# Antibody Fv variants against a Bradyrhizobium antidote protein

The target was a putative addiction module antidote protein from Bradyrhizobium.

Target sequence (residues cited without a prefix): MTKADRPVTPAQLANHLNSAFASAEPHVISQAIGKALGEFNISEMARETGLARQSIYRAFQTQTQLPNFTTVLTVLTAMGLQFKVTPKRRPSKKSNPASGLA

Starting Fv (heavy chain H: and light chain L:, each numbered sequentially): VH: EVQLVESGGGLVKPGGSLRLSCAASGFTISDGFMHWVRQTPEKRLEWVATITAYLGRTYFPDSVKGRFTISRDNAKNSLYLQMNSLRAEDTAVYYCARSGFSEGFPSGSGMAVWGQGTTVTVSS VL: DIVMTQTPLSLSVTPGQPASISCKSSQRLGYYGFPSDLNWYLQKPGQSPQLLIYYASKRASGVPDRFSGSGSGTDFTLKISRVEAEDVGVYYCMQNEKFPITFGGGTKVEIK

The predicted pose of the binder on its target:
């Protein structure tokens, strides 16, 4: 059985990557992108991004050097994703989960 | 239903120009790679052009590079092939094709959707 | 360019008997352990090509399990376990590994 019997949806892909980005750890993010690339045709990804196949492999499969931001942005765009920057949610002033009428 | 329909084929003299159209239905044309593939009278299949899904990069074999242009109009959900400086060896049935699946990315490889083809004859 | 060579050029098969088609590439397919981007198509008489197999061995949606693909490197095979009348047509292999995308010359399958 292949790992891709059912297609990964764009939303599932975004959720996986957003979890990695929330860590704020570059090697965690790079690994998550590398794992996500397993769902894509690598030759078509190279064509979409204009990167060589070996460059995509080196950027996301080896952890000795992190990819530059242009490479990350281009690969995520080729996955059909876009960045959206949102503020971190603040806890309430009282750190109170039950507010309102109770 | 996923469907591709080509149009615009015809008889043209060498050196002439022709524009082929491919209307897509049942999917958004920019959700996958779009290709033009031609079939010669000898029944050989030849890749002619590709436009990529999201960044719209275009690719051509040397035999047509500089003479053919691939484009799409996302508002009309249509793919185009502009053919200039036509030669007798460009005589073929031209198919548009899509690789990948419409219900998600990433997708499987291969050209899973093909149109019916449109015939281009380049003859004096 | 990667040249794709198919054998045989034609095949005449008794219904219900197996058929086997070879496709050889002039260069190795498969990069860094990724599957070979080798595809098989059937073009039935009067129709456009239809995808049968992708990644050398994976059946496309709706393709009967009597069709199977195998191979790696430069040598690939399409097998039909029991040929039916609807399987008549021309079979093409295609590589999508490197541009230019290239097709094999085709194998015509007929019922005798």
């Amino acid at each position: 059985m292949t790992k891709a019997d059912r297609p990964v949806t764009p939303a599932q892909l975004a959720n996986h990557l957003n979890s990695a980005f929330a860590s704020a750890e570059p090697h965690v993010i790079s690994q998550a992108i590398g794992k996500a690339l397993g769902e894509f045709n690598i030759s078509e990804m190279a064509r979409e991004t204009g990167l060589a196949r070996q460059s995509i492999y080196r950027a996301f499969q080896t952890q000795t050097q992190l990819p530059n931001f242009t490479t990350v942005l281009t690969v995520l765009t080729a996955m059909g994703l876009q960045f959206k920057v949102t503020p971190k949610r603040r806890p309430s002033k009282k750190s109170n989960p039950a507010s309102g009428l109770a | 239903e996923v469907q591709l329909v080509e149009s615009g084929g015809g008889l043209v003299k060498p050196g002439g120009s022709l524009r082929l159209s491919c209307a897509a239905s049942g999917f958004t044309i920019s959700d996958g790679f779009m290709h033009w593939v031609r079939q010669t009278p000898e029944k050989r299949l030849e890749w002619v052009a590709t436009i990529t899904a999201y960044l719209g990069r275009t690719y051509f074999p040397d035999s047509v590079k500089g003479r053919f242009t691939i484009s799409r109009d996302n508002a009309k959900n249509s793919l185009y092939l502009q053919m200039n400086s036509l030669r007798a060896e460009d005589t073929a049935v031209y198919y548009c094709a899509r690789s990948g699946f419409s219900e998600g990315f990433p997708s499987g490889s291969g050209m899973a959707v093909w149109g019916q083809g449109t015939t281009v004859t380049v003859s004096s | 360019d990667i040249v794709m060579t198919q054998t045989p050029l034609s095949l005449s098969v008794t219904p219900g008997q197996p058929a086997s088609i070879s496709c050889k590439s002039s260069q190795r397919l498969g990069y860094y352990g990724f599957p070979s981007d080798l595809n098989w198509y059937l073009q039935k008489p009067g129709q456009s090509p239809q995808l049968l197999i992708y990644y050398a061995s994976k059946r496309a949606s709706g393709v009967p399990d009597r069709f199977s693909g195998s191979g790696s490197g430069t040598d690939f095979t399409l097998k039909i376990s029991r040929v039916e009348a609807e399987d008549v047509g021309v079979y093409y292999c295609m590589q999508n590994e490197k541009f230019p995308i290239t097709f094999g010359g085709g194998t015509k399958v007929e019922i005798k």

All structures and outcomes here were computed, with each verdict resting on a predicted interface score and not on an experiment.

1. H:Phe105Gln was predicted to be neutral relative to the starting design, which remained the current lead. The phenylalanine, in CDR-H3, had packed against Phe40 in a target loop, whereas the glutamine only grazed Pro7. Elsewhere, H:Phe101 came to rest on Glu44 and the L:Glu97 backbone gained a hydrogen bond to Arg47, while L:Tyr31 left Gln54. The aromatic contact with Phe40 was apparently either dispensable or offset by these shifts.

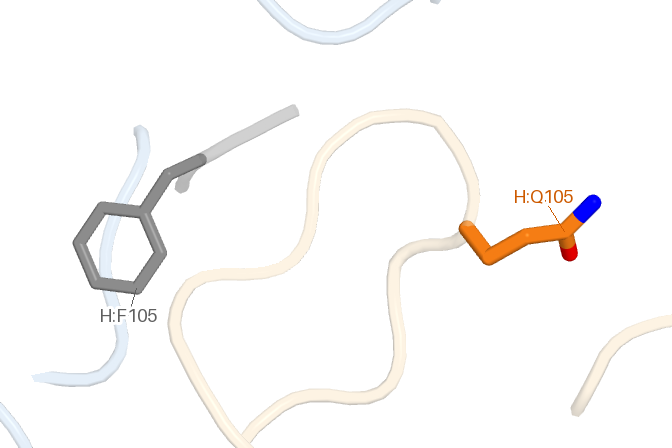
H:Phe105Gln, with the old binder laid onto the new pose, the old side chain in gray and the new in orange; target residues, blue in close-ups, are too distant to appear here. Here and below, any dashes link polar atoms that lie close in one sampled model; the text counts only contacts that most of the models share.

2. L:Asn96Gly, in CDR-L3, was predicted to be strongly deleterious and was dropped. The asparagine had hydrogen-bonded to Glu44 and Arg47, neighbors on one face of a target helix, and its backbone had made a further bond to Arg47. The variant could not be placed reliably on the target. Glycine has no side chain to offer and makes a backbone more flexible, so it may have both removed polar contacts and loosened the loop.

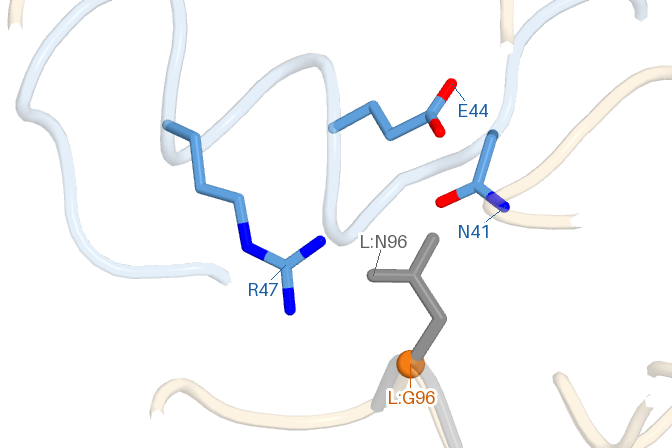
L:Asn96Gly laid onto the earlier design's pose, with target residues Asn41, Glu44 and Arg47.

3. With H:Leu55Arg, predicted affinity was far lower, and the current lead stayed as it was. This CDR-H2 leucine had lain against Glu48 and Thr77 while its backbone hydrogen-bonded to Glu48. An arginine might be expected to pair with that glutamate, but the variant yielded no dependable model of the complex. The site probably suited a compact nonpolar side chain better than a long charged one.

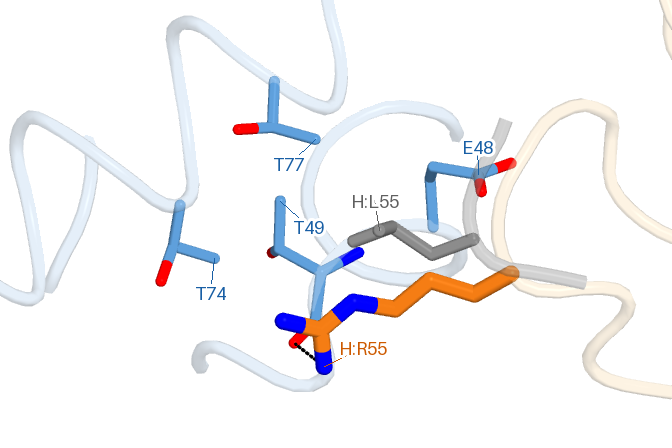
H:Leu55Arg with target residues Glu48, Thr49, Thr74 and Thr77.

4. L:Lys58Val left the score about level and was not carried forward. Neither lysine nor valine at this CDR-L2 position made consistent contact with the target, which likely explains why losing the charge mattered so little. In the rest of the interface, L:Glu97 gained packing against Arg53 and L:Tyr31 lost its contact with Gln54.

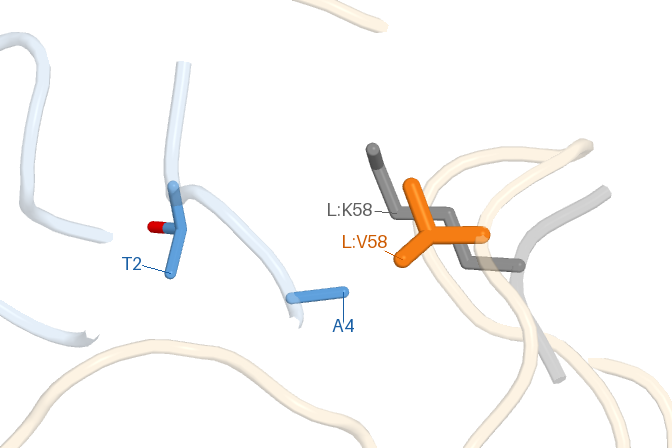
L:Lys58Val with target residues Thr2 and Ala4.

5. H:Phe105Ile was predicted to destabilize the complex and was set aside. The ring that had met Phe40 was gone, and the variant's pose was too uncertain to assign new contacts. Since glutamine had been tolerated here in trial 1, loss of the ring alone was an unlikely cause. Isoleucine branches close to the backbone, and that shape may have fitted the CDR-H3 loop poorly.

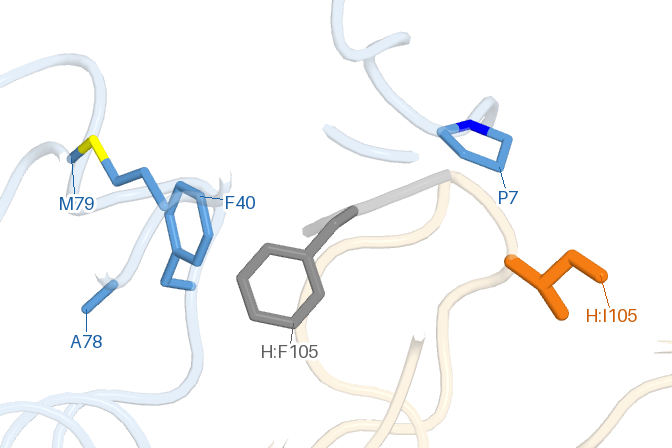
H:Phe105Ile laid onto the earlier design's pose, with target residues Pro7, Phe40, Ala78 and Met79.

6. L:Phe99Asp was predicted to be beneficial, and the variant became the current lead. In CDR-L3, the phenylalanine had rested against Arg47; the aspartate formed a salt bridge with it. L:Asp37 also gained a hydrogen bond to Ser43, and L:Tyr55 bonded to the Phe40 backbone and packed against Asn41. In exchange, L:Tyr31 lost its packing with Arg53 and Gln54, and the L:Glu97 backbone lost its bond to Ser43. A complementary charge seemed to serve Arg47 better than an aromatic ring at this position, although the surrounding adjustments may have contributed.

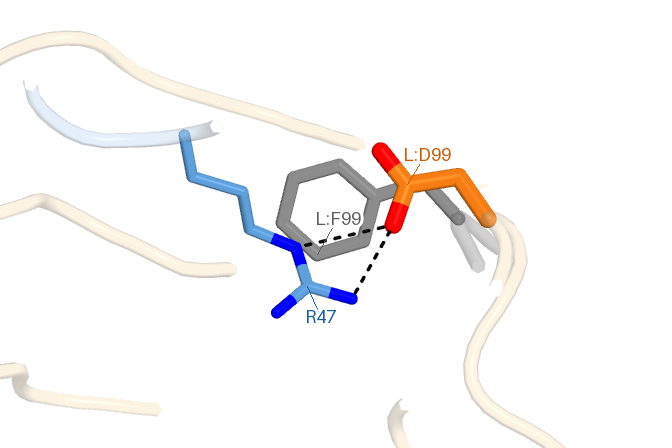
L:Phe99Asp with target residue Arg47.

7. By the score, H:Thr52Asp was far inferior to the current lead, and it was discarded. The CDR-H2 threonine had packed against Arg47 and Glu48 and hydrogen-bonded to the latter. No trustworthy pose emerged with aspartate. A threonine hydroxyl can donate a hydrogen bond to a glutamate, whereas an ionized aspartate cannot and would tend to repel it. That penalty plausibly outweighed any attraction to the adjacent Arg47.

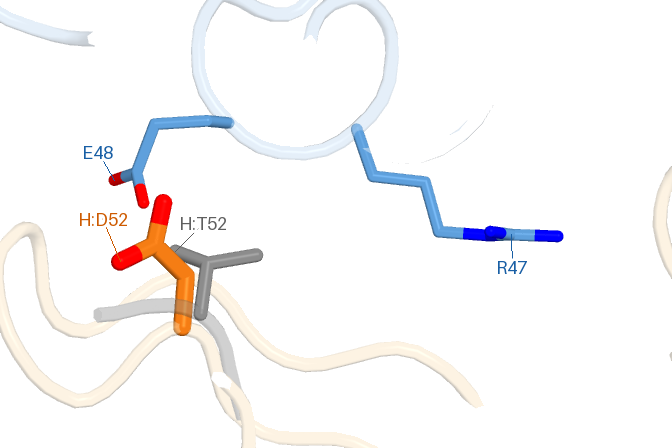
H:Thr52Asp laid onto the earlier design's pose, with target residues Arg47 and Glu48.

8. Predicted affinity was higher with H:Ser109His, which joined L:Phe99Asp in the current lead. The CDR-H3 serine had only brushed Asn41 and Glu44, and the histidine held no persistent target contact in this model, so direct contacts did not explain the gain. However, H:Phe105 in the same loop gained packing against Pro10 and Leu13. The larger side chain may therefore have acted indirectly, by changing how CDR-H3 lay against the target.

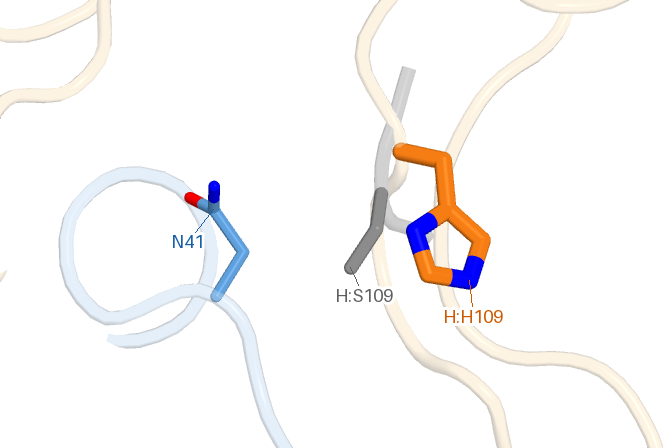
H:Ser109His with target residue Asn41.

9. H:Phe33His, in CDR-H1, was predicted to be deleterious and was not kept. Phenylalanine had spanned Glu44, Arg47 and Glu48, but histidine packed against Glu44 alone. The backbone hydrogen bond from L:Asn96 to Arg47 also disappeared, as did a contact between H:Ser107 and Phe40. Glutamate and arginine carry their charges on nonpolar stems, and a phenyl ring probably covered those stems better than the smaller, more polar imidazole.

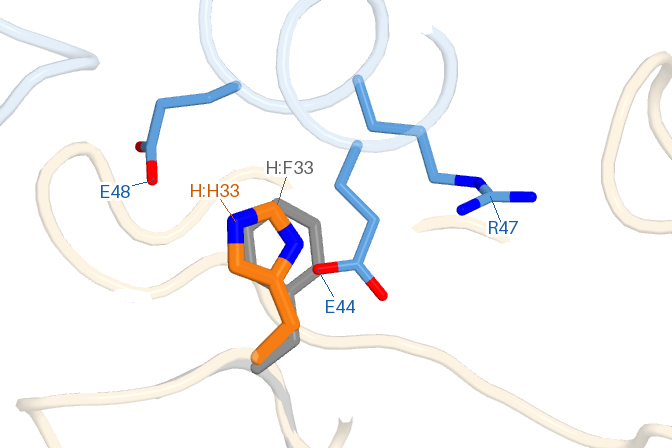
H:Phe33His with target residues Glu44, Arg47 and Glu48.

10. L:Asn96Asp was predicted to destabilize the complex severely, so the asparagine stayed. In the current lead, it had hydrogen-bonded to Arg47 through its side chain and to Ser43 and Arg47 through its backbone. Aspartate kept the Ser43 bond and formed a salt bridge with Arg47, but lost the backbone bond to that residue. Meanwhile, L:Tyr31 reached Tyr57 and H:Ser107 left Phe40. These contacts alone hardly accounted for so large a drop. A likely cause was the placement of a negative charge near Glu44, in a loop where L:Asp99 already paired with Arg47.

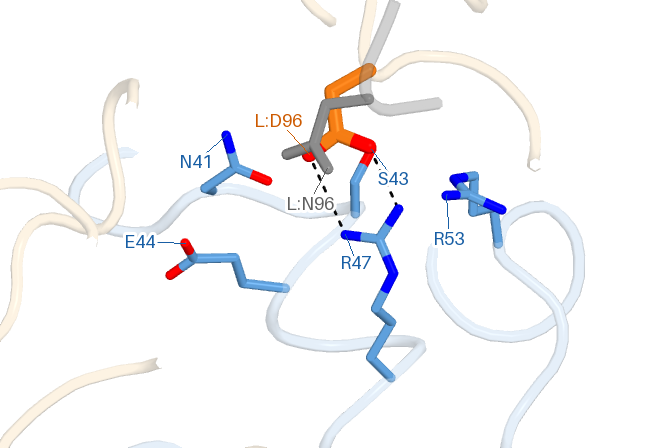
L:Asn96Asp with target residues Asn41, Ser43, Glu44, Arg47 and Arg53.

11. The H:Phe101Val variant was inferior by the score and did not replace the current lead. This CDR-H3 phenylalanine had been nestled against Phe40, Glu44 and Met45, while valine made no lasting contact with the target. H:Ser107 shifted from Phe40 to Glu44, and H:Phe33 lost its packing with Arg47. Although hydrophobic, valine was presumably too short to reach the surface that the ring had covered.

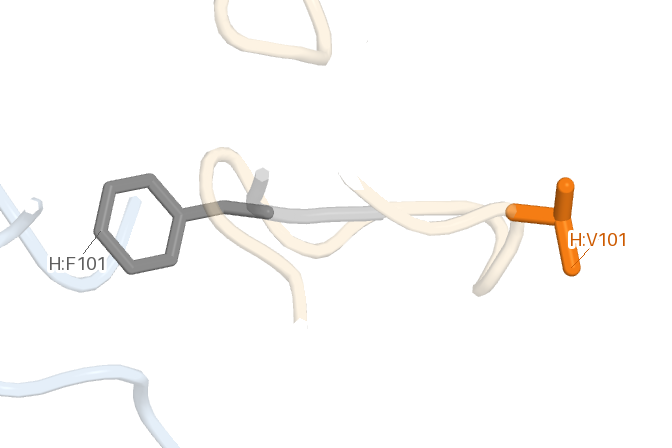
H:Phe101Val, with the old binder laid onto the new pose and no target residue near enough to be drawn.

12. H:Leu55Arg, now made on the current lead carrying L:Phe99Asp + H:Ser109His, was again predicted to be strongly deleterious and was rejected. The leucine had still packed against Glu48 and Thr77, with its backbone bonded to Glu48, and the arginine variant again lacked a reliable pose. The same result in both backgrounds suggested a local mismatch in CDR-H2 that gains in other loops could not make up for.

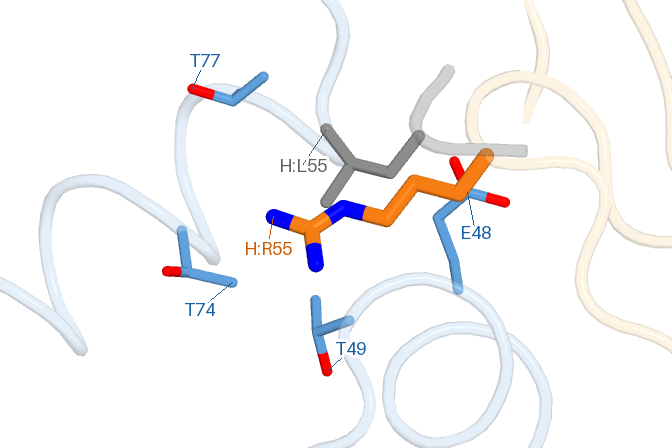
H:Leu55Arg with target residues Glu48, Thr49, Thr74 and Thr77.

13. L:Asn96Arg was predicted to be neutral, and the current lead kept its asparagine. Arginine preserved the backbone hydrogen bond to Arg47, but traded the other bonds to Ser43 and Arg47 for packing and a salt bridge with Glu44. H:Ser107 and L:Tyr55 both lost their contacts with Phe40. Taken with trials 2 and 10, this suggested that the position needed a side chain able to donate hydrogen bonds and sit comfortably near Glu44. Asparagine and arginine met that description, unlike glycine and aspartate.

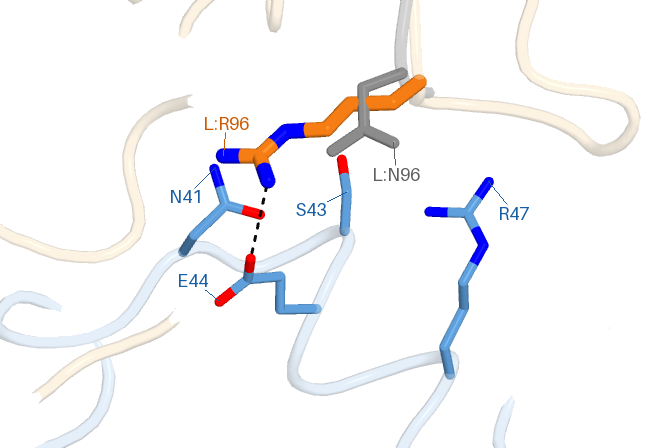
L:Asn96Arg with target residues Asn41, Ser43, Glu44 and Arg47.

14. Predicted affinity was essentially unchanged by L:Tyr32Gly, and the mutation was not adopted. The CDR-L1 tyrosine had packed against Tyr57, which glycine scarcely reached. New hydrogen bonds linked the H:Ser107 and Asn41 backbones, and the L:Tyr31 backbone to Arg53. On the other side, H:Arg57 lost its packing with Thr49 and Gly50, and H:Ser107 with Phe40. Either the ring contributed little, or the new backbone bonds compensated for its removal.

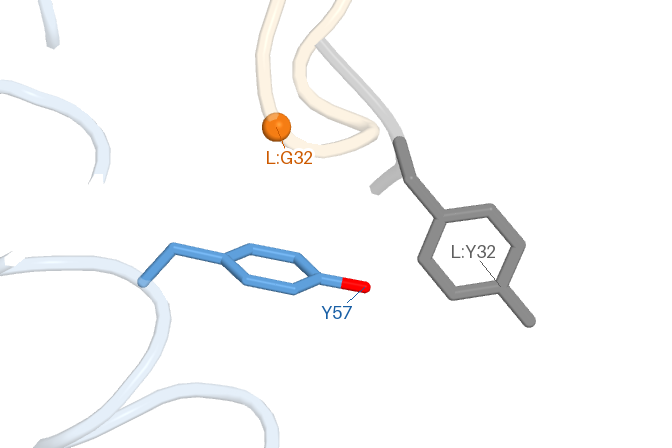
L:Tyr32Gly and target residue Tyr57, with the old binder laid onto the new pose.

15. H:Phe101Ala lowered predicted affinity sharply and was dropped. Alanine retained none of the phenylalanine's packing with Phe40, Glu44 and Met45. The losses extended across the heavy-chain loops, as H:Phe33 no longer packed against Arg47, H:Arg57 against Thr49, or H:Ser107 against Phe40. The penalty was larger than with valine, consistent with bulk at this position helping to seat the heavy chain on the target.

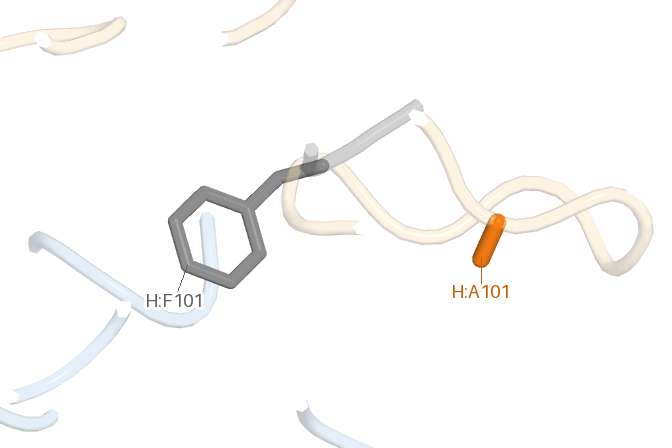
H:Phe101Ala, with the old binder laid onto the new pose and no target residue near enough to be drawn.

16. L:Tyr31Asp was predicted to stabilize the complex and was taken into the current lead. The CDR-L1 tyrosine had been making only glancing contact with Arg53, whereas the aspartate formed a salt bridge with it. The gain probably came from replacing an underused ring with a charge complementary to this helical arginine. H:Ser107 lost its packing with Phe40, but that had also happened in neutral and deleterious trials and so said little about the outcome.

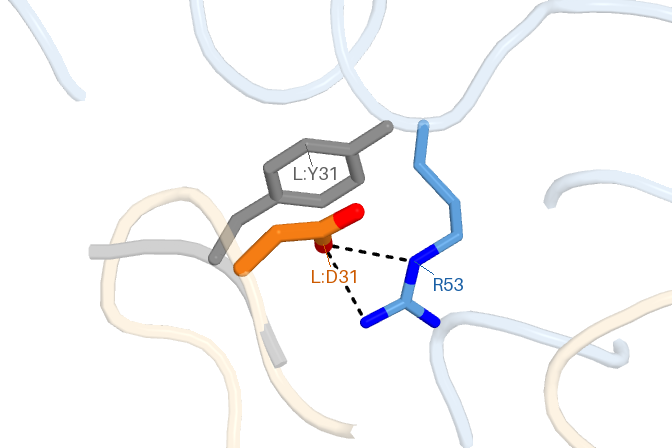
L:Tyr31Asp with target residue Arg53.

The best design overall was H:Ser109His + L:Tyr31Asp + L:Phe99Asp. It was far superior to the starting design by the score, and its interface was predicted with confidence.

Final sequence: VH: EVQLVESGGGLVKPGGSLRLSCAASGFTISDGFMHWVRQTPEKRLEWVATITAYLGRTYFPDSVKGRFTISRDNAKNSLYLQMNSLRAEDTAVYYCARSGFSEGFPSGHGMAVWGQGTTVTVSS VL: DIVMTQTPLSLSVTPGQPASISCKSSQRLGDYGFPSDLNWYLQKPGQSPQLLIYYASKRASGVPDRFSGSGSGTDFTLKISRVEAEDVGVYYCMQNEKDPITFGGGTKVEIK

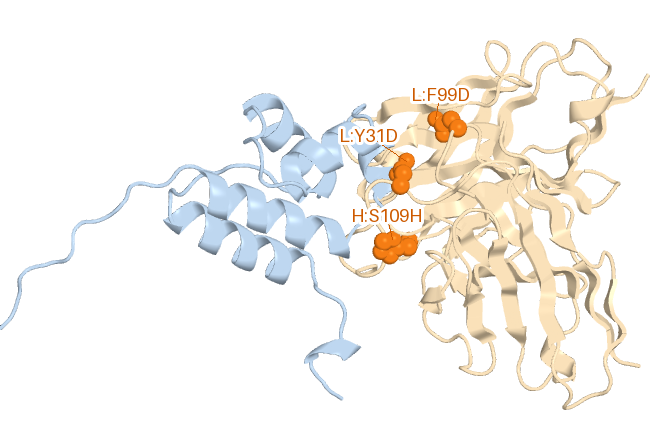
The whole final complex, with the target in pale blue, the binder in pale orange and the side chains that differ from the start as orange spheres.

Taken together, the predictions favored a binder centered on the helix face bearing Glu44, Arg47 and Glu48. On the heavy chain, the ring of H:Phe33 covered that face and H:Ser99 hydrogen-bonded to Glu44. The H:Thr52 hydroxyl and the backbone from H:Ala53 to H:Leu55 held Glu48, while H:Arg57 and H:Tyr59, neither of them varied, bonded to the nearby target backbone. In CDR-H3, the large ring of H:Phe101 was preferred to smaller side chains, although it was not among the final model's main contacts. H:His109 was preferred to serine and, in that model, packed against Phe40 and Asn41.

On the light chain, the predictions favored carboxylates facing the target's arginines: L:Asp99 at Arg47, and L:Asp31 alongside L:Glu97 at Arg53. The L:Asn96 position suited a hydrogen-bond donor, with arginine about as good. L:Phe34, L:Asp37 and L:Tyr55 added contacts along Phe40 to Ser43 but were not varied. H:Phe105Gln, L:Tyr32Gly and L:Lys58Val were tolerated without benefit.

The predictions disfavored aspartate in place of H:Thr52 or L:Asn96, where a target glutamate lay close by, even when a salt bridge to Arg47 could form. The other changes to avoid were arginine for H:Leu55, glycine for L:Asn96, isoleucine for H:Phe105, histidine for H:Phe33 and small side chains for H:Phe101.